The binder covered a surface of the ribonuclease VapC from Cytophagales in which helices, a short stretch of strand and adjoining loops presented a mixture of nonpolar, polar and charged side chains. The binder itself was a 74-residue minibinder with two helices. All structures and effects on binding described here were estimated by computation and would have to be confirmed by experiment.

The target sequence was: MLLLDTNILIDYLRGKQAAIEFIDSANKRRFAVNTVVVLELYNGCLNRAELTKIRRLLNGFMHFELNEAIAQAATRIGHSYALSHSVSAPDALIAATALVYNLELRTANLKDFRMIPGLKLSNALQ

The starting binder sequence was: NQQRQQQVEENRAMFEEHLRRVGANMMARFEADLAAARATGDPDDVAQAYREFEAFRRVYIGLARQMERMLEQQ

Structure prediction before any mutation:
Amino acid sequence: MLLLDTNILIDYLRGKQAAIEFIDSANKRRFAVNTVVVLELYNGCLNRAELTKIRRLLNGFMHFELNEAIAQAATRIGHSYALSHSVSAPDALIAATALVYNLELRTANLKDFRMIPGLKLSNALQ
Amino acid sequence: NQQRQQQVEENRAMFEEHLRRVGANMMARFEADLAAARATGDPDDVAQAYREFEAFRRVYIGLARQMERMLEQQ
Repeated sequence: MLLLDTNILIDYLRGKQAAIEFIDSANKRRFAVNTVVVLELYNGCLNRAELTKIRRLLNGFMHFELNEAIAQAATRIGHSYALSHSVSAPDALIAATALVYNLELRTANLKDFRMIPGLKLSNALQ
Repeated sequence: NQQRQQQVEENRAMFEEHLRRVGANMMARFEADLAAARATGDPDDVAQAYREFEAFRRVYIGLARQMERMLEQQ
């Protein structure tokens, strides 16, 4: 099961062919998002048409809400890398979701996550 | 139809394997955390390891319930 980073889904909404082929060729039950990704998608919407398309796209994905285990894992990530890296709160929560639920994180920003032990990563299509 | 039934069965198999992996990772993590906590000699570290295990156990139960609801909607 793949946890999708926000940028892949933005690329899909903006008609980028690689993102469309990746998402439309697969069983949607293989894809996951968390609350952070959903909120980032909504905050990035330009109009009602994009908002409607997001809702249709996410229908059928596994949706992971934030919980105590994710919050604790995200806090440990923040603590471990506070002085050595700039792990943002959104990225820490996304990584924590992937770790808690044993998901592979698909992202275009591998270097933002590569330092996190045990996190399975794959490169997003561009 | 037969294609829909096959998709439901594939989704169930995928969810069950994933849930099994989450459970295995939960147990392996707890064993490692407890061993590390015991090595510090601090009972607060042992207590923290048990609190994190309980939080993970709630994750496992919640995930199992979510997967079952999604399969029932098919």

Each round was compared with the working design, meaning the best variant up to that point. The starting sequence, which first held this role, could not be placed reliably on the target.

The first round made the change Q7E in the binder's first helix and was predicted to be neutral. Glutamate added a negative charge with little alteration in shape, the placement of the binder remained uncertain, and Gln7 was retained.

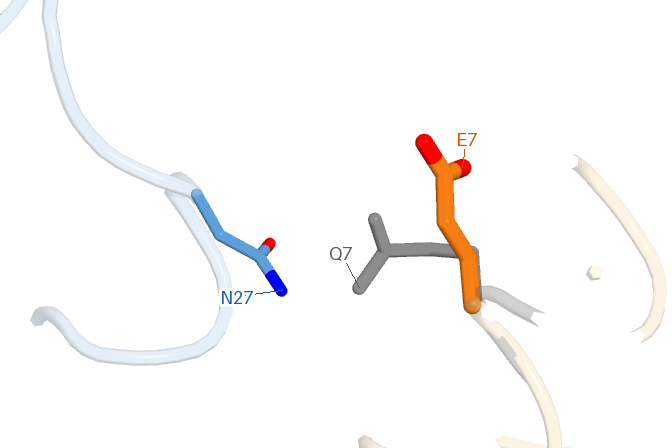
Q7E and target Asn27, with the old side chain in gray, the new one in orange and the target in blue. Throughout, dashed lines are the polar contacts of just the one model drawn; the text follows the consensus of the predictions, so the two can differ.

With E52K, in the second helix, predicted affinity decreased. The change reversed a charge, but neither version had a dependable binding mode, so the loss could not be traced to a particular contact. The binder kept Glu52.

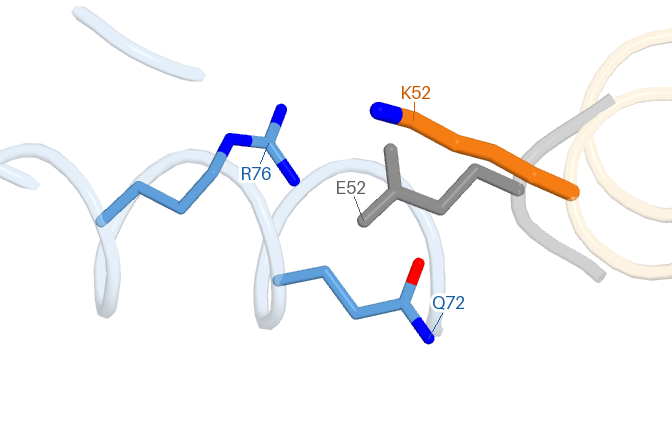
E52K with target Gln72 and Arg76.

R29W, in the binder's first helix, was predicted to be deleterious. A flexible, positively charged side chain gave way to a bulky aromatic one, and the complex remained too poorly defined to show why this was unfavorable. The change was set aside.

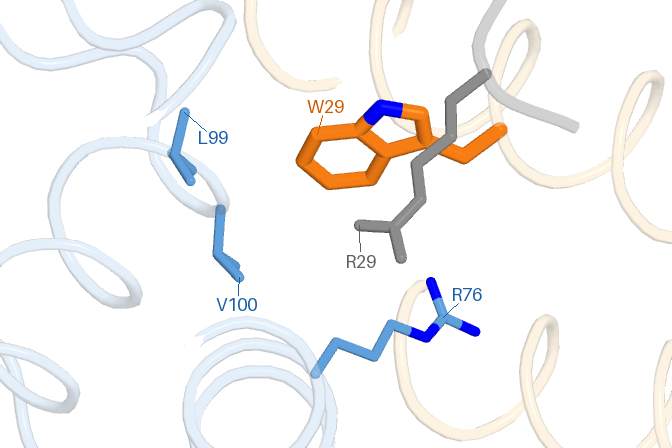
R29W in the binder, with target Arg76, Leu99 and Val100.

The next round combined M14Q and V22A in the first helix, and predicted affinity was lower. Both changes reduced the nonpolar surface available for burial, but there were no reliable contacts to interpret and their effects could not be separated. Neither was kept.

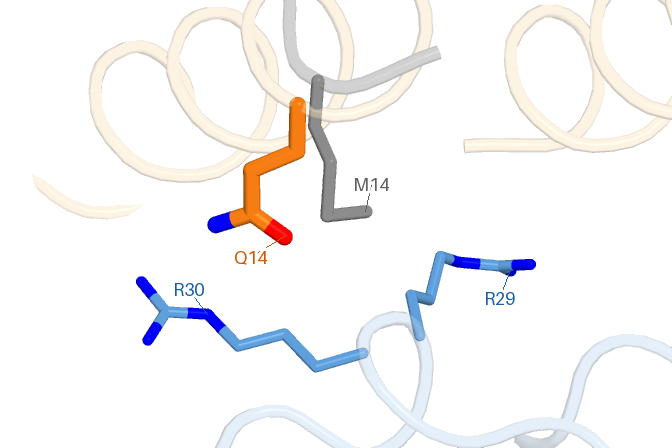
M14Q with target Arg29 and Arg30.

V59A, in the second helix, produced a large increase in predicted affinity. The binder now had a well-defined position in the model, with Ala59 resting against target Tyr101. Valine branches close to the backbone, and removing that bulk plausibly allowed the helix to approach the aromatic ring more closely. Alanine's stronger preference for helices may also have helped. This variant became the working design.

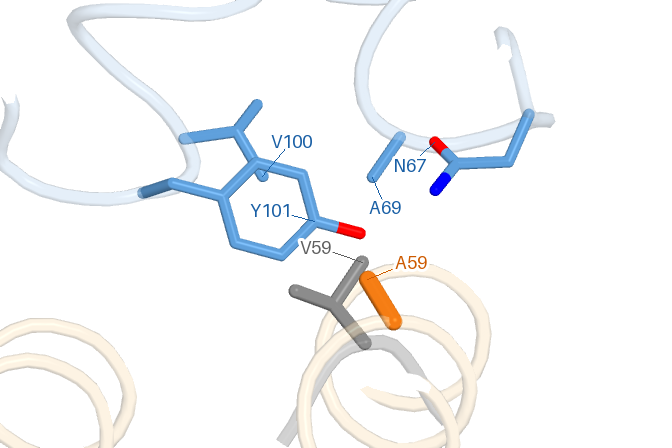
V59A with target Asn67, Ala69, Val100 and Tyr101.

Q66Y, farther along the second helix, lowered predicted affinity sharply. Binder Gln66 had lain against target Met62 and formed a hydrogen bond to the backbone of target His63, whereas the tyrosine variant could no longer be positioned with confidence. A large, rigid ring probably could not reproduce the way the slender amide met the edge of this strand. Gln66 stayed.

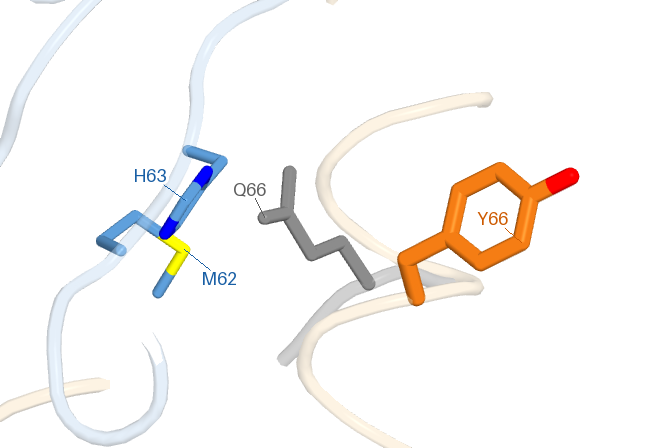
Q66Y laid onto the earlier design's pose, with target Met62 and His63.

A55I, also in the second helix, left predicted affinity essentially unchanged. Isoleucine contacted target Glu68 and Ala69 just as alanine had. The site apparently had room for a larger nonpolar group but offered it no new partner, and Ala55 was retained.

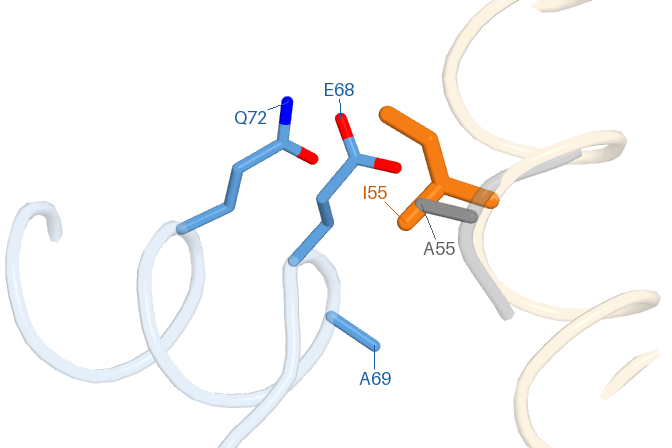
A55I with target Glu68, Ala69 and Gln72.

In the first helix, F15Y was predicted to be beneficial. Both rings lay against target Met1, Arg29 and Met62. Elsewhere, binder Met70 gained a contact with target Gly60, while binder Met67 drew away from target Met62. The added hydroxyl may have suited the partly polar surroundings of the target arginine, although no new hydrogen bond appeared to account for the gain. Tyr15 joined Ala59 in the working design.

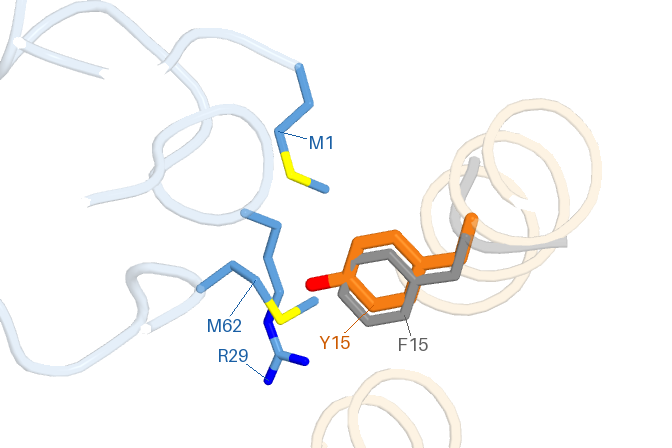
F15Y with target Met1, Arg29 and Met62.

After A59S, in the second helix, predicted affinity was much lower. Serine preserved the contact with target Tyr101 and added a hydrogen bond to target Asn67, while binder Met70 lost its contact with target Gly60. A hydroxyl must shed water to enter a close-fitting interface, and the new bond may not have repaid that cost. The working design kept alanine.

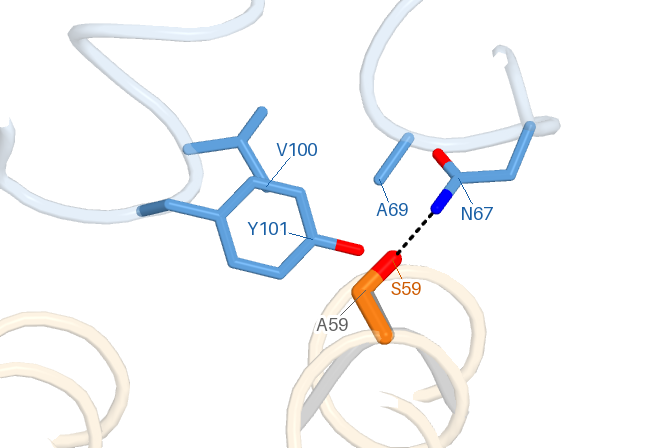
A59S with target Asn67, Ala69, Val100 and Tyr101.

R29H, in the binder's first helix, decreased predicted affinity. Binder Arg29 had stood near the like charge of target Arg76, which histidine only grazed. Removing an apparent repulsion might have been expected to help, so the contacts did not explain the result. Since tryptophan had also been unfavorable here, arginine may have served the binder's own helix or solvation, and it was left in place.

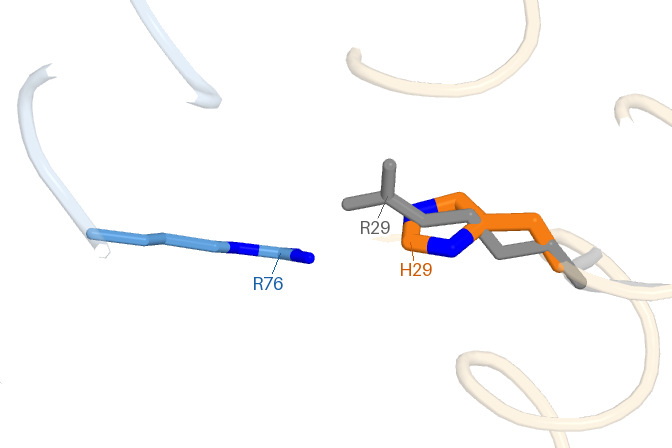
R29H in the binder, with target Arg76.

F56Q, in the second helix, was predicted to be neutral. Phenylalanine had leaned on target Val100, whereas glutamine made only a marginal contact with target Ala69. The aromatic contact thus seemed dispensable, but the working design was not altered.

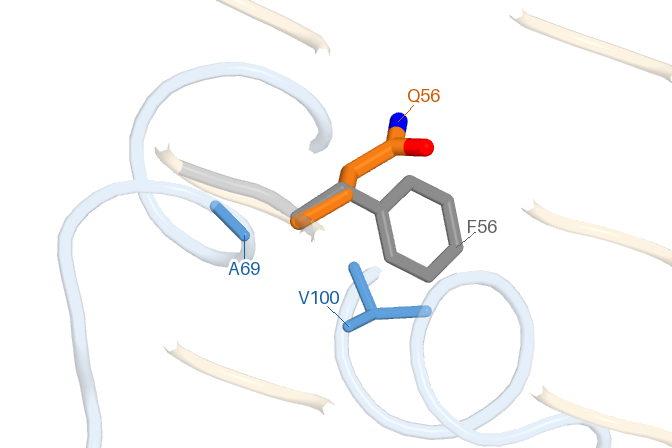
F56Q with target Ala69 and Val100.

When R21E in the first helix was combined with F56Q, predicted affinity increased. Binder position 56 again exchanged its contact with target Val100 for a glancing one with Ala69, and binder position 21 only brushed target Asn102 before and after. Because F56Q alone had been neutral, the gain pointed to R21E, either by itself or in concert with Gln56. Direct contacts offered no explanation, though the charge reversal could have improved electrostatics over a longer range or within the binder. Both changes were carried forward.

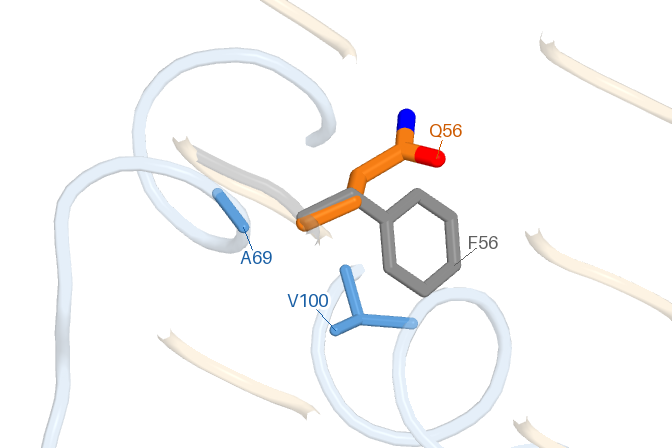
F56Q, one of the paired changes, with target Ala69 and Val100.

A59L, in the second helix, was predicted to be strongly deleterious. Where alanine had fitted against target Tyr101, leucine merely skimmed target Asn67, Ala69, Val100 and Tyr101. Binder His18 gained a contact with target Leu103, but binder Val22 parted from target Tyr101, binder Ala55 parted from target Glu68, and the salt bridge between binder Glu52 and target Arg76 broke. These scattered losses suggested that the larger side chain wedged the surfaces apart, in keeping with the poor showing of valine. Leucine was rejected.

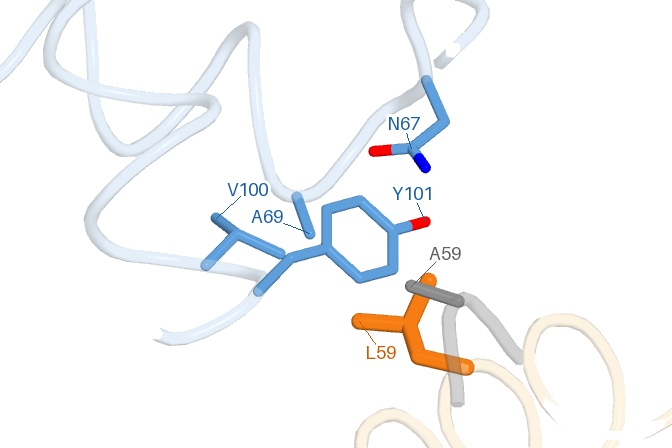
A59L with target Asn67, Ala69, Val100 and Tyr101.

A59G and Q66E, introduced together in the second helix, gave a lower predicted affinity. Gly59 formed a backbone hydrogen bond to target Tyr101 in place of alanine's nonpolar contact. Glu66 stayed against target Met62 but lost the hydrogen bond to the backbone of target His63, and binder Met70 gained a contact with target Phe61. Glycine tends to destabilize helices, and charged glutamate cannot donate a side-chain hydrogen bond as glutamine can, so either change could have been responsible. Both were discarded.

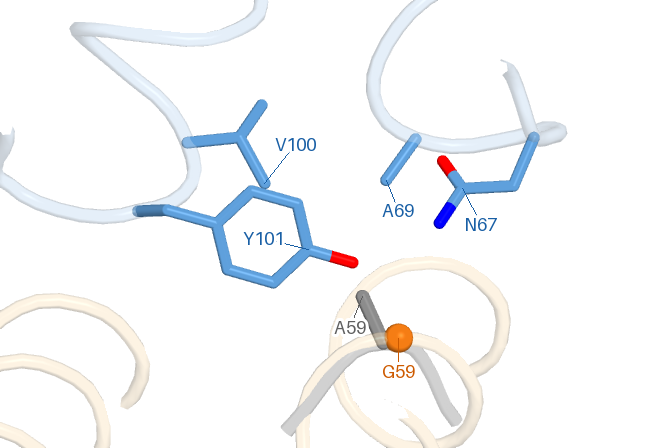
A59G with target Asn67, Ala69, Val100 and Tyr101.

Near the end of the second helix, M70F reduced predicted affinity. Binder Met70 had contacted target Arg29 and Met62 and formed a hydrogen bond to that arginine through its backbone. Phenylalanine kept both neighbors and reached target Phe61, but the hydrogen bond disappeared, while another appeared between binder Tyr15 and the backbone of target Arg29. Flexible methionine may have followed this surface with less strain than a ring could, and it was retained.

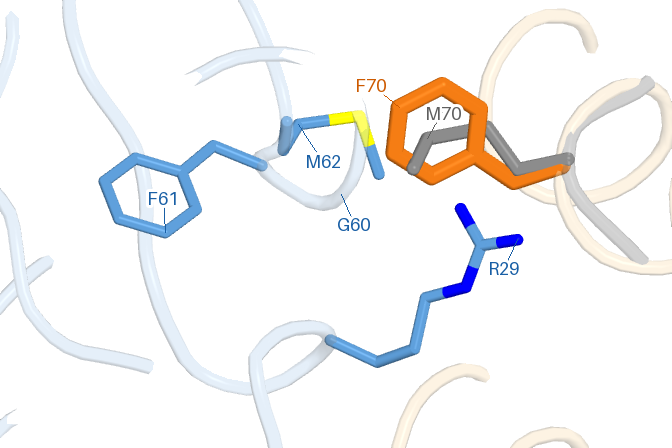
M70F with target Arg29, Gly60, Phe61 and Met62.

M67Q, one helical turn earlier, had no appreciable effect on predicted affinity. Methionine had only lightly touched target Met1 and Met62, and glutamine kept a faint contact with the latter. Binder Tyr15 lost its packing against target Met1 and Arg29, as did binder His18 against target Asn102, with no evident cost. Binder position 67 appeared peripheral, and the change was not adopted.

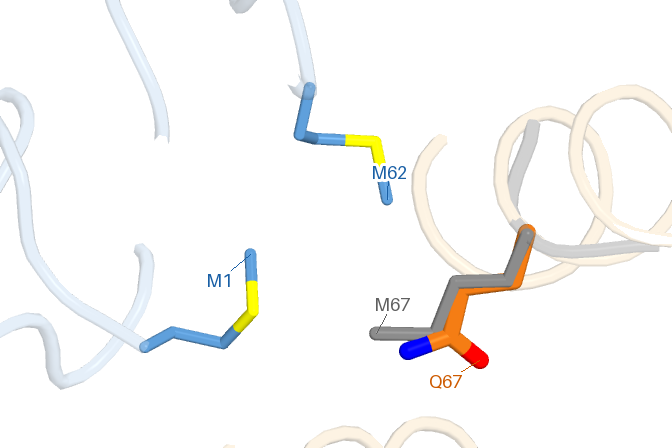
M67Q with target Met1 and Met62.

Pairing M67F with M70F caused a large decrease in predicted affinity. Binder Phe67 pressed against target Met1 and Met62, which methionine had scarcely reached, and binder Phe70 again contacted target Arg29, Phe61 and Met62 without the backbone hydrogen bond. Contacts were lost between binder Tyr15 and target Arg29 and between binder His18 and target Asn102. The pair fared worse than M70F alone, suggesting that the second ring crowded the region around target Met62. Neither change was kept.

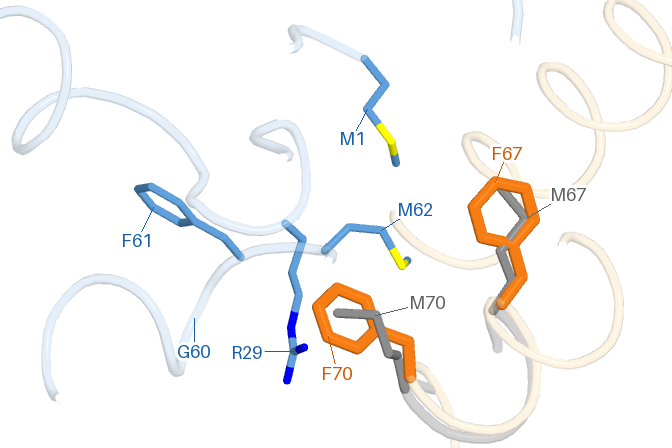
M67F and M70F with target Met1, Arg29, Gly60, Phe61 and Met62.

The best design overall was the working design established in the twelfth round, which carried F15Y, R21E, F56Q and V59A. Its predicted affinity was far higher than that of the starting sequence, and its interface was modelled with confidence.

Its sequence was: NQQRQQQVEENRAMYEEHLREVGANMMARFEADLAAARATGDPDDVAQAYREFEAQRRAYIGLARQMERMLEQQ

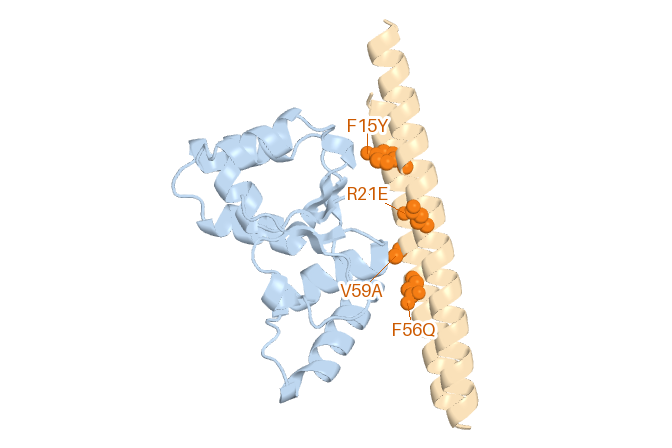
The whole final complex, with the target in pale blue, the binder in pale orange and the side chains that differ from the start as orange spheres.

Taken together, the predictions favored a binder that fitted closely around target Tyr101. The clearest preference was for a small, nonpolar alanine at binder position 59. Around it, binder Val22 and Leu63 also met that tyrosine, Leu63 reached target Phe64, and binder His18 hydrogen-bonded to the tyrosine's backbone. A second patch, around target Met1, Arg29 and Met62, favored tyrosine at binder position 15, a glutamine at 66 able to bond to the strand backbone, and flexible methionine at 70, with binder Asn11, Met14 and Gln74 also lying against target Arg29. Complementary charges completed the modelled interface, pairing binder Glu52 with target Arg76 and binder Arg58 with target Glu68.

Binder positions 55, 56 and 67 tolerated the single changes tried, and the predictions favored Glu21 alongside Gln56, as well as keeping the binder's Arg29. They disfavored added bulk or a hydroxyl at binder position 59, lysine at 52, the joint loss of nonpolar surface at 14 and 22, and aromatic rings at 66 or 70, especially phenylalanine at both 67 and 70.